Engineer: The target is a RelE/ParE family toxin from a Gemmataceae type II toxin-antitoxin system: MAPERTIHKSEVATADLTELADHFLERAGPAVALRFLDAAEHAFEQLVAMPRIGAVLGLDELPYEDIRRWQIDGFGRLMILYREVADGVEVIRVLHAARDIPAVLRTVPA

The starting design is a nanobody, numbered sequentially along its chain: QVQLVESGGGLVQAGGSLRLSCAASGSIANVKSVGWYRQAPGKQRELVAAIYRDMPAMYADSVKGRFTLSRDNAKNTVYLQMNSLKPEDTAVYYCNVRKYGDYWGQGTQVTVSS

How does it sit?

Analyst: Every structure and binding change here comes from a model's prediction for each variant, not from measurement. The binder lies against the target's helices, mostly through CDR2. Binder A50, Y52, M55 and M58 cover a hydrophobic patch around target L25, L34 and L37, while framework L47 and A60 meet target P30. Binder R53 forms a salt bridge with target E41, and R98 in CDR3 forms one with target D38.

Engineer: How does M58W alter the way the binder recognises the target?

Analyst: Predicted recognition worsens sharply. The binder's M58 nestles against target L25, L34 and L37, and with tryptophan the model cannot place the binder reliably. A rigid double ring probably doesn't fit where a flexible chain does.

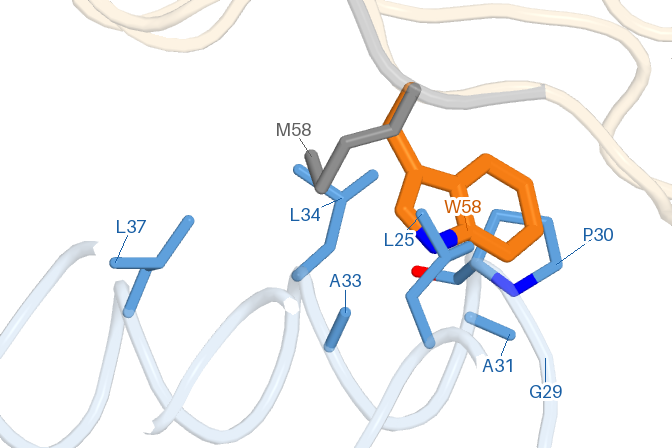
M58W laid onto the earlier pose near target L25, L34 and L37, with the old side chain gray, the new one orange and target residues blue. The close-ups each come from a single predicted structure, whose polar contacts are dashed; some don't hold up in repeat predictions, and the text doesn't count them.

Engineer: Assuming Y52R were built, would it beat the running best?

Analyst: Probably not; it is predicted to fall far short. Binder Y52 rests on target L34, L37 and D38, and hydrogen-bonds to D38, E41 and the L37 backbone. Arginine might seem suited to those acids, but no dependable pose emerges. Its charge may sit badly beside the leucines.

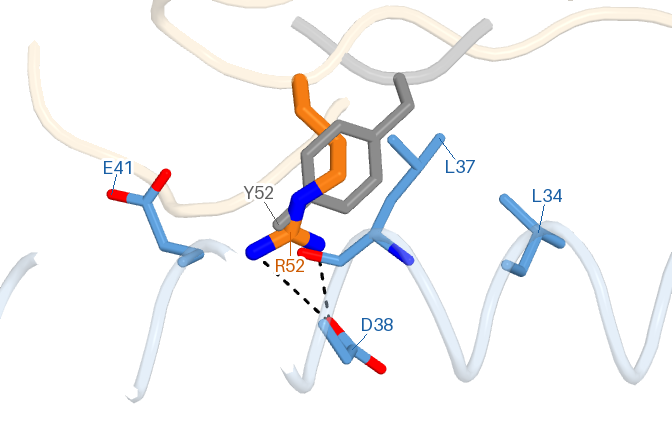
Y52R beside target L34, L37, D38 and E41.

Engineer: Is Y59L predicted to bind more tightly, and so worth synthesizing?

Analyst: Likely yes; predicted binding improves, and it becomes the running best. Both tyrosine and leucine at this CDR2 position only graze target L25 and P30, so the contacts don't explain the gain.

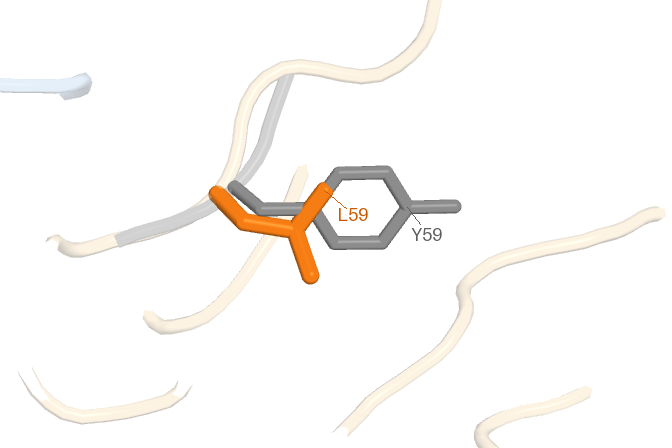
Y59L, with no target residue close enough to draw.

Engineer: True or false: adding R53W strengthens predicted binding.

Analyst: False; predicted binding gets much weaker. Tryptophan lies against target K9, L17, E41 and F44 and hydrogen-bonds to E41, but the salt bridge is gone, as are binder Y52's hydrogen bonds to E41 and the L37 backbone. Extra packing apparently cannot replace that polar network.

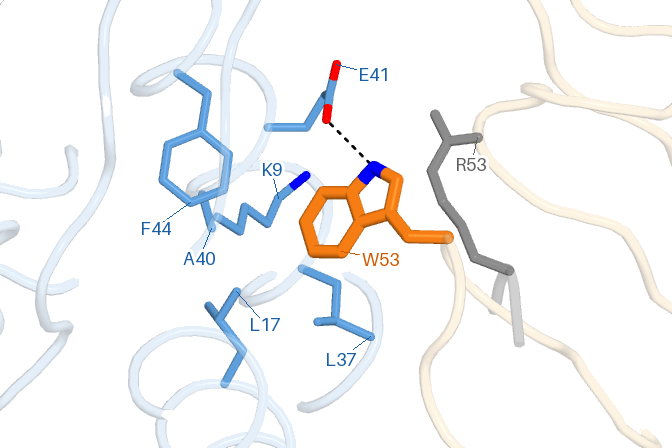
R53W among target K9, L17, E41 and F44.

Engineer: What does L59G do to recognition?

Analyst: It worsens in the prediction. Glycine still brushes target L25 but not P30. Binder Y52 leaves target L34, A60 leaves P30, and binder D61 comes near the like-charged target E26. That rearrangement may outweigh new packing by binder L47 and M55.

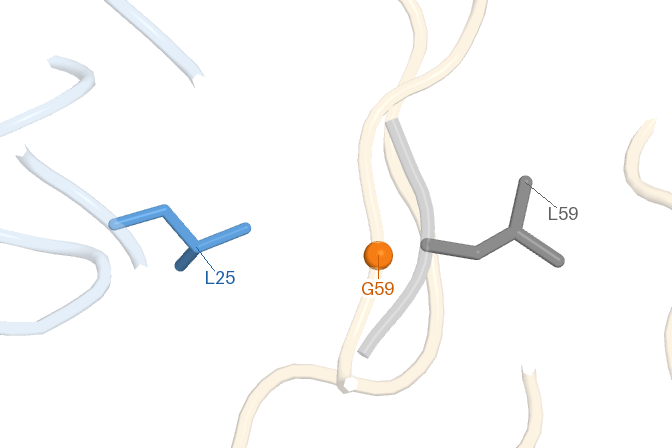
L59G near target L25, with the old binder laid onto the new pose.

Engineer: Would Y52W+R53G+L59G, if built, beat the running best?

Analyst: Probably not; the model puts it far behind and finds no convincing pose. The edits replace the tyrosine on target L34 and L37, remove the salt bridge to E41 and repeat the unfavorable L59G. No single edit can take the blame.

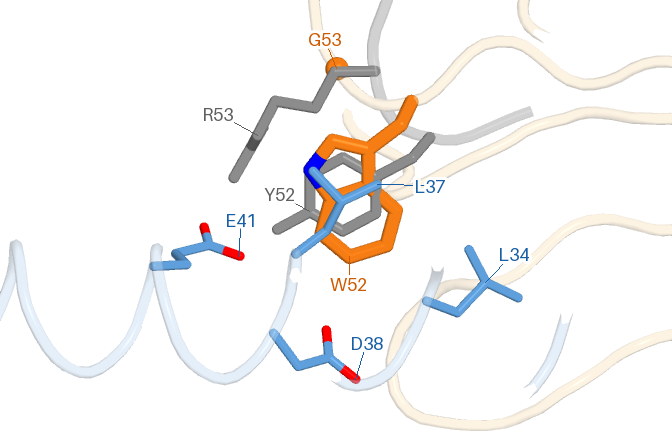
Y52W+R53G beside target L34, L37, D38 and E41.

Engineer: Is L59V worth making?

Analyst: No, it is expected to bind worse. Valine keeps a faint touch on target L25 and loses P30. Leucine may have a more suitable shape, but tyrosine also reaches P30 and trails leucine, so that contact isn't the whole explanation.

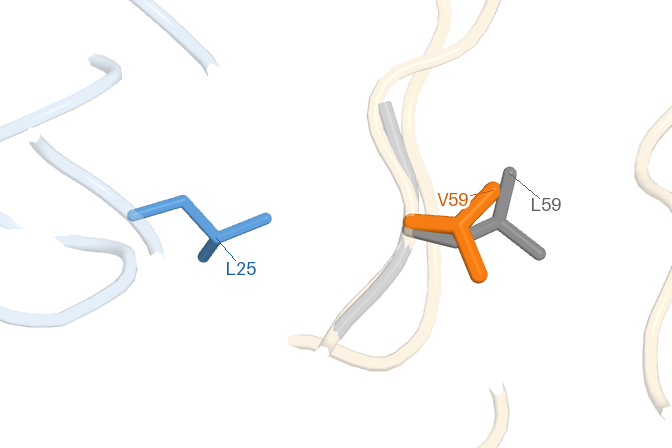
L59V near target L25, with the old binder laid onto the new pose.

Engineer: True or false: R53G alone strengthens modelled binding.

Analyst: False; computed binding drops steeply. Glycine makes no lasting contact where arginine paired with target E41, and binder Y52 loses its hydrogen bonds to E41 and the L37 backbone. Since both a bulky and a minimal replacement fail, the positive charge probably matters.

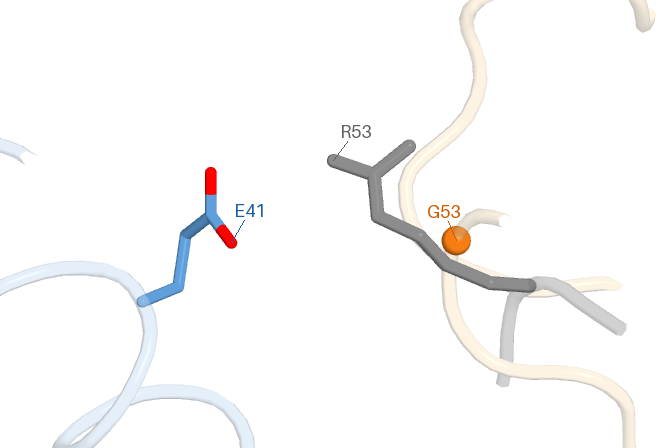
R53G beside target E41.

Engineer: How does D54E+Y100S+D102E change recognition?

Analyst: Predicted recognition improves, and all three edits join Y59L in the running best. Position 54 is in CDR2 and the others are in CDR3. None holds a steady contact with the target before or after, so the cause is unclear and the credit can't be divided.

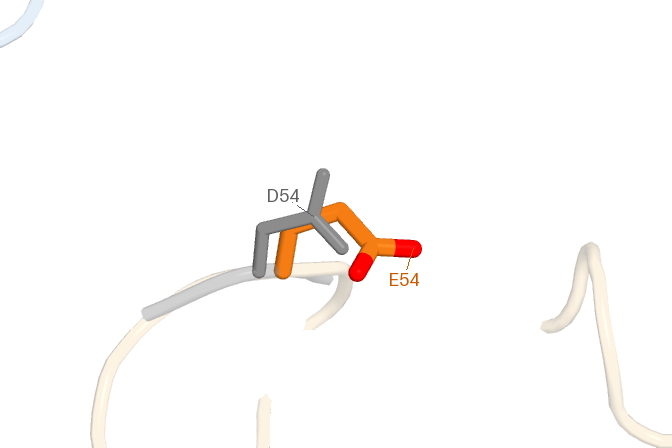
D54E, with no target residue close enough to draw.

Engineer: If Y52G were built, would it beat the running best?

Analyst: Most likely, yes; predicted binding improves and the edit is carried forward. Tyrosine's packing on target L34 and L37 and its hydrogen bonds give way to a glycine that merely skims L37 and E41. But the pose shifts. Binder R53 adds a salt bridge to target E45 and a backbone hydrogen bond to E41. Binder E54 now lies against target I7 and F44 and pairs with K9. Removing the ring seems to let CDR2 settle into a better fit.

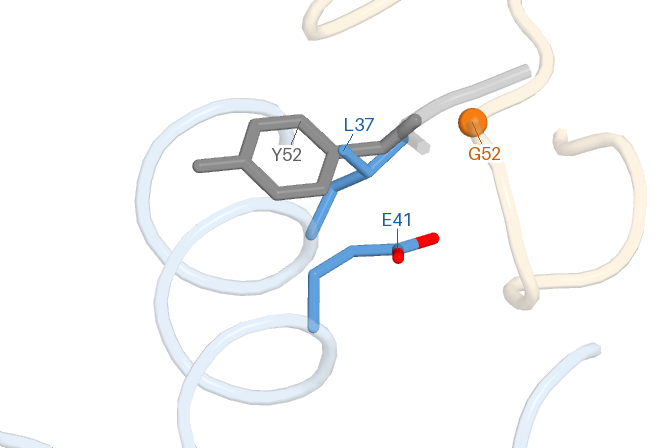
Y52G near target L37 and E41, with the old binder laid onto the new pose.

Engineer: Is R98W worth synthesizing, going by its predicted affinity?

Analyst: No, it is predicted to bind far worse. Binder R98 leans on target L34 and forms a salt bridge with D38, whereas the tryptophan variant has no trustworthy pose. A ring could cover the leucine but offers the aspartate no countercharge, which may be the problem.

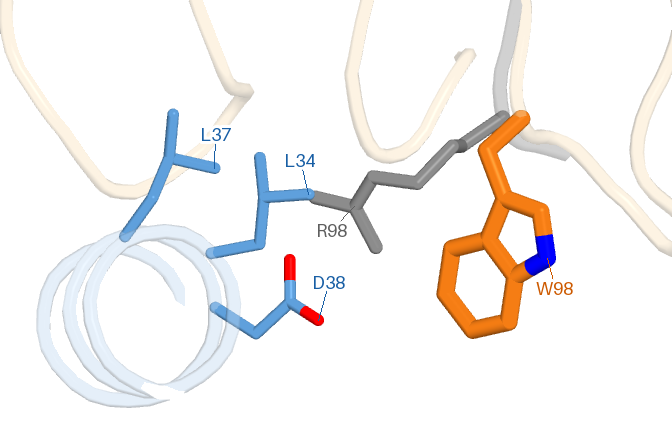
R98W laid onto the earlier pose near target L34, L37 and D38.

Engineer: True or false: G52A is predicted to strengthen binding.

Analyst: False; modelled binding weakens greatly. Alanine presses on target L37, which glycine hardly reaches, but binder R53 and E54 lose their backbone hydrogen bonds to target E41, and E54 leaves I7. Even a methyl group may hold the loop away, or the loop may need a backbone shape that glycine adopts more easily.

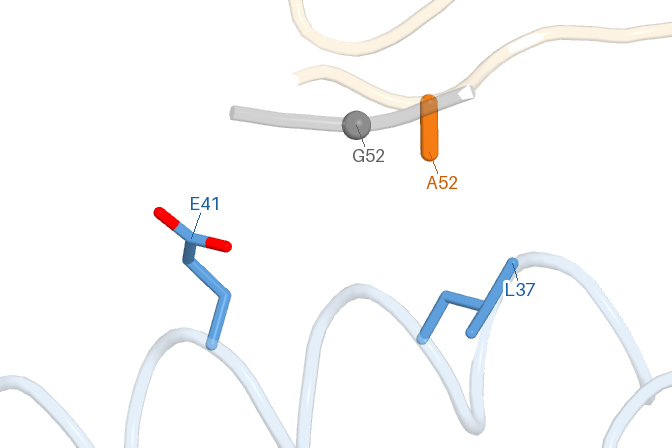
G52A beside target L37 and E41.

Engineer: How does G52Y+E54D+L59I affect recognition?

Analyst: It is predicted to worsen greatly. Tyrosine returns to target L34, L37 and E41, and the pose shifts, costing binder R53 its salt bridge to E45. The shorter aspartate keeps none of E54's contacts with target I7, K9, E41 and F44. Isoleucine lacks the backbone hydrogen bond that L59 makes to target D22 in the running best. The closer fit seems undone, though the edits' shares can't be separated.

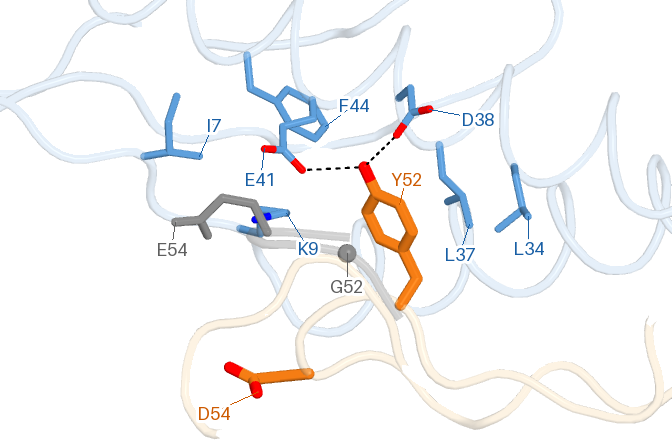
G52Y+E54D among target I7, K9, L34, L37, E41 and F44.

Engineer: Assuming R98H were built, would it beat the running best?

Analyst: Probably not; it falls short in the prediction. Histidine hydrogen-bonds to target D38 but gives up the salt bridge and the packing on L34. Binder R53 also loses its salt bridge to E41. Short and mostly neutral, histidine seems only a partial substitute, though it costs less than tryptophan.

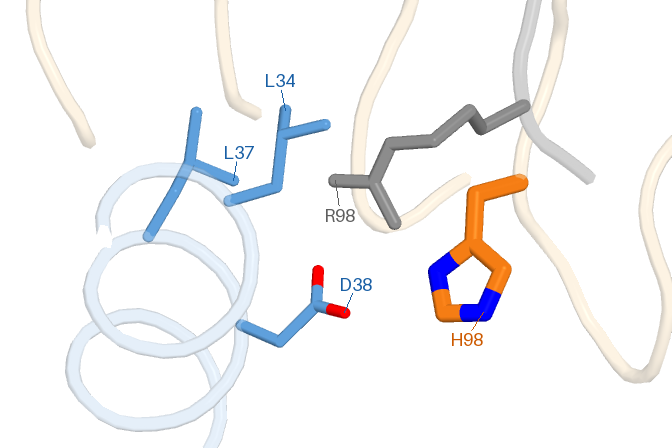
R98H near target L34, L37 and D38.

Engineer: Is G52Y+R53G+E54D worth making?

Analyst: No, its expected binding is far worse. Tyrosine makes extensive contact with target L34, L37, D38 and E41, but positions 53 and 54 both disengage, losing the salt bridges to target E41, E45 and K9. Binder M55 also leaves target F36 and A40. One well-connected residue apparently cannot make up for the rest of the loop.

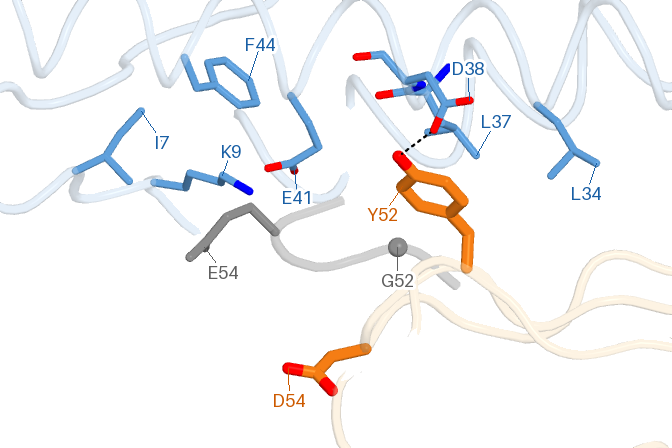
G52Y+E54D among target I7, K9, L37, D38, E41 and F44.

Engineer: True or false: R53G strengthens computed binding now that position 52 is glycine.

Analyst: False; predicted binding is again much weaker. The salt bridges to target E41 and E45 vanish, as does the backbone hydrogen bond to E41, and binder E54 lets go of I7 and F44 and loses its salt bridge to K9. Arginine appears to anchor its neighbor too.

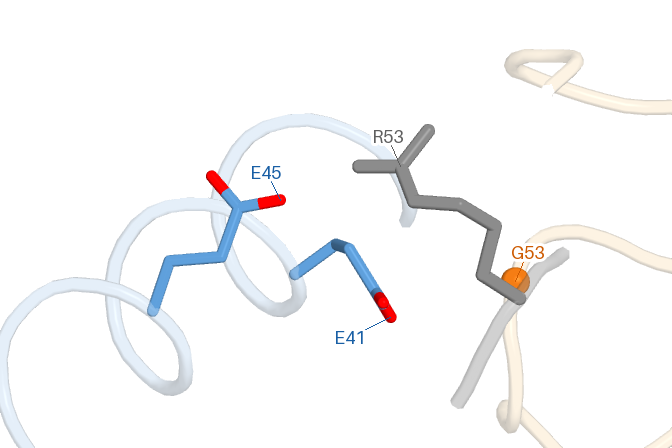
R53G near target E41 and E45.

Engineer: Which design is best overall?

Analyst: The one carrying Y52G+D54E+Y59L+Y100S+D102E, with a confidently modelled interface and predicted binding far better than the start: QVQLVESGGGLVQAGGSLRLSCAASGSIANVKSVGWYRQAPGKQRELVAAIGREMPAMLADSVKGRFTLSRDNAKNTVYLQMNSLKPEDTAVYYCNVRKSGEYWGQGTQVTVSS

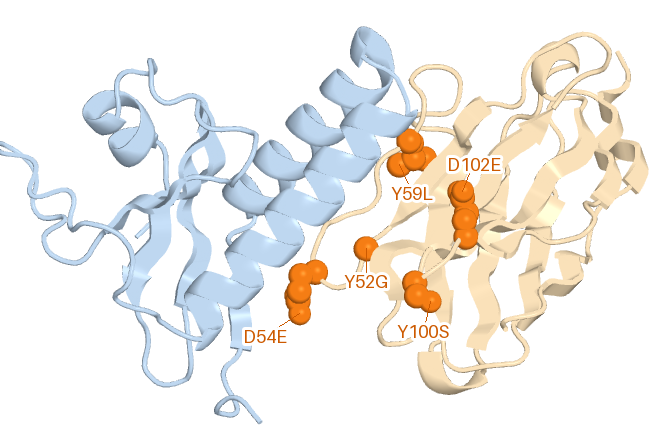
The whole final complex, with the target pale blue, the binder pale orange and side chains that differ from the start as orange spheres.

Engineer: So what does this target want from a binder?

Analyst: The predictions favor a closely seated CDR2 that combines complementary charges with flexible hydrophobic side chains. Binder 53 needs arginine for target E41 and E45, and CDR3 position 98 needs arginine for D38. Glycine at 52 appears to allow the close fit, in which glutamate at 54 reaches target K9, though glutamate is never tested alone.

Binder M55 lies among target L17, F36, L37, A40 and F44, P56 meets T14, L17 and T18, and M58 covers A21, L25, A33 and L37. Leucine is the favored residue among those tried at 59, where the backbone bonds to target D22, itself paired with binder K64.

The predictions argue against tryptophan at 53, 58 or 98, against losing either arginine, against glycine or valine at 59, and against even a side chain as small as alanine's at 52 once the loop sits close. Extra contacts at one position can cost more across the rest of the loop than they gain.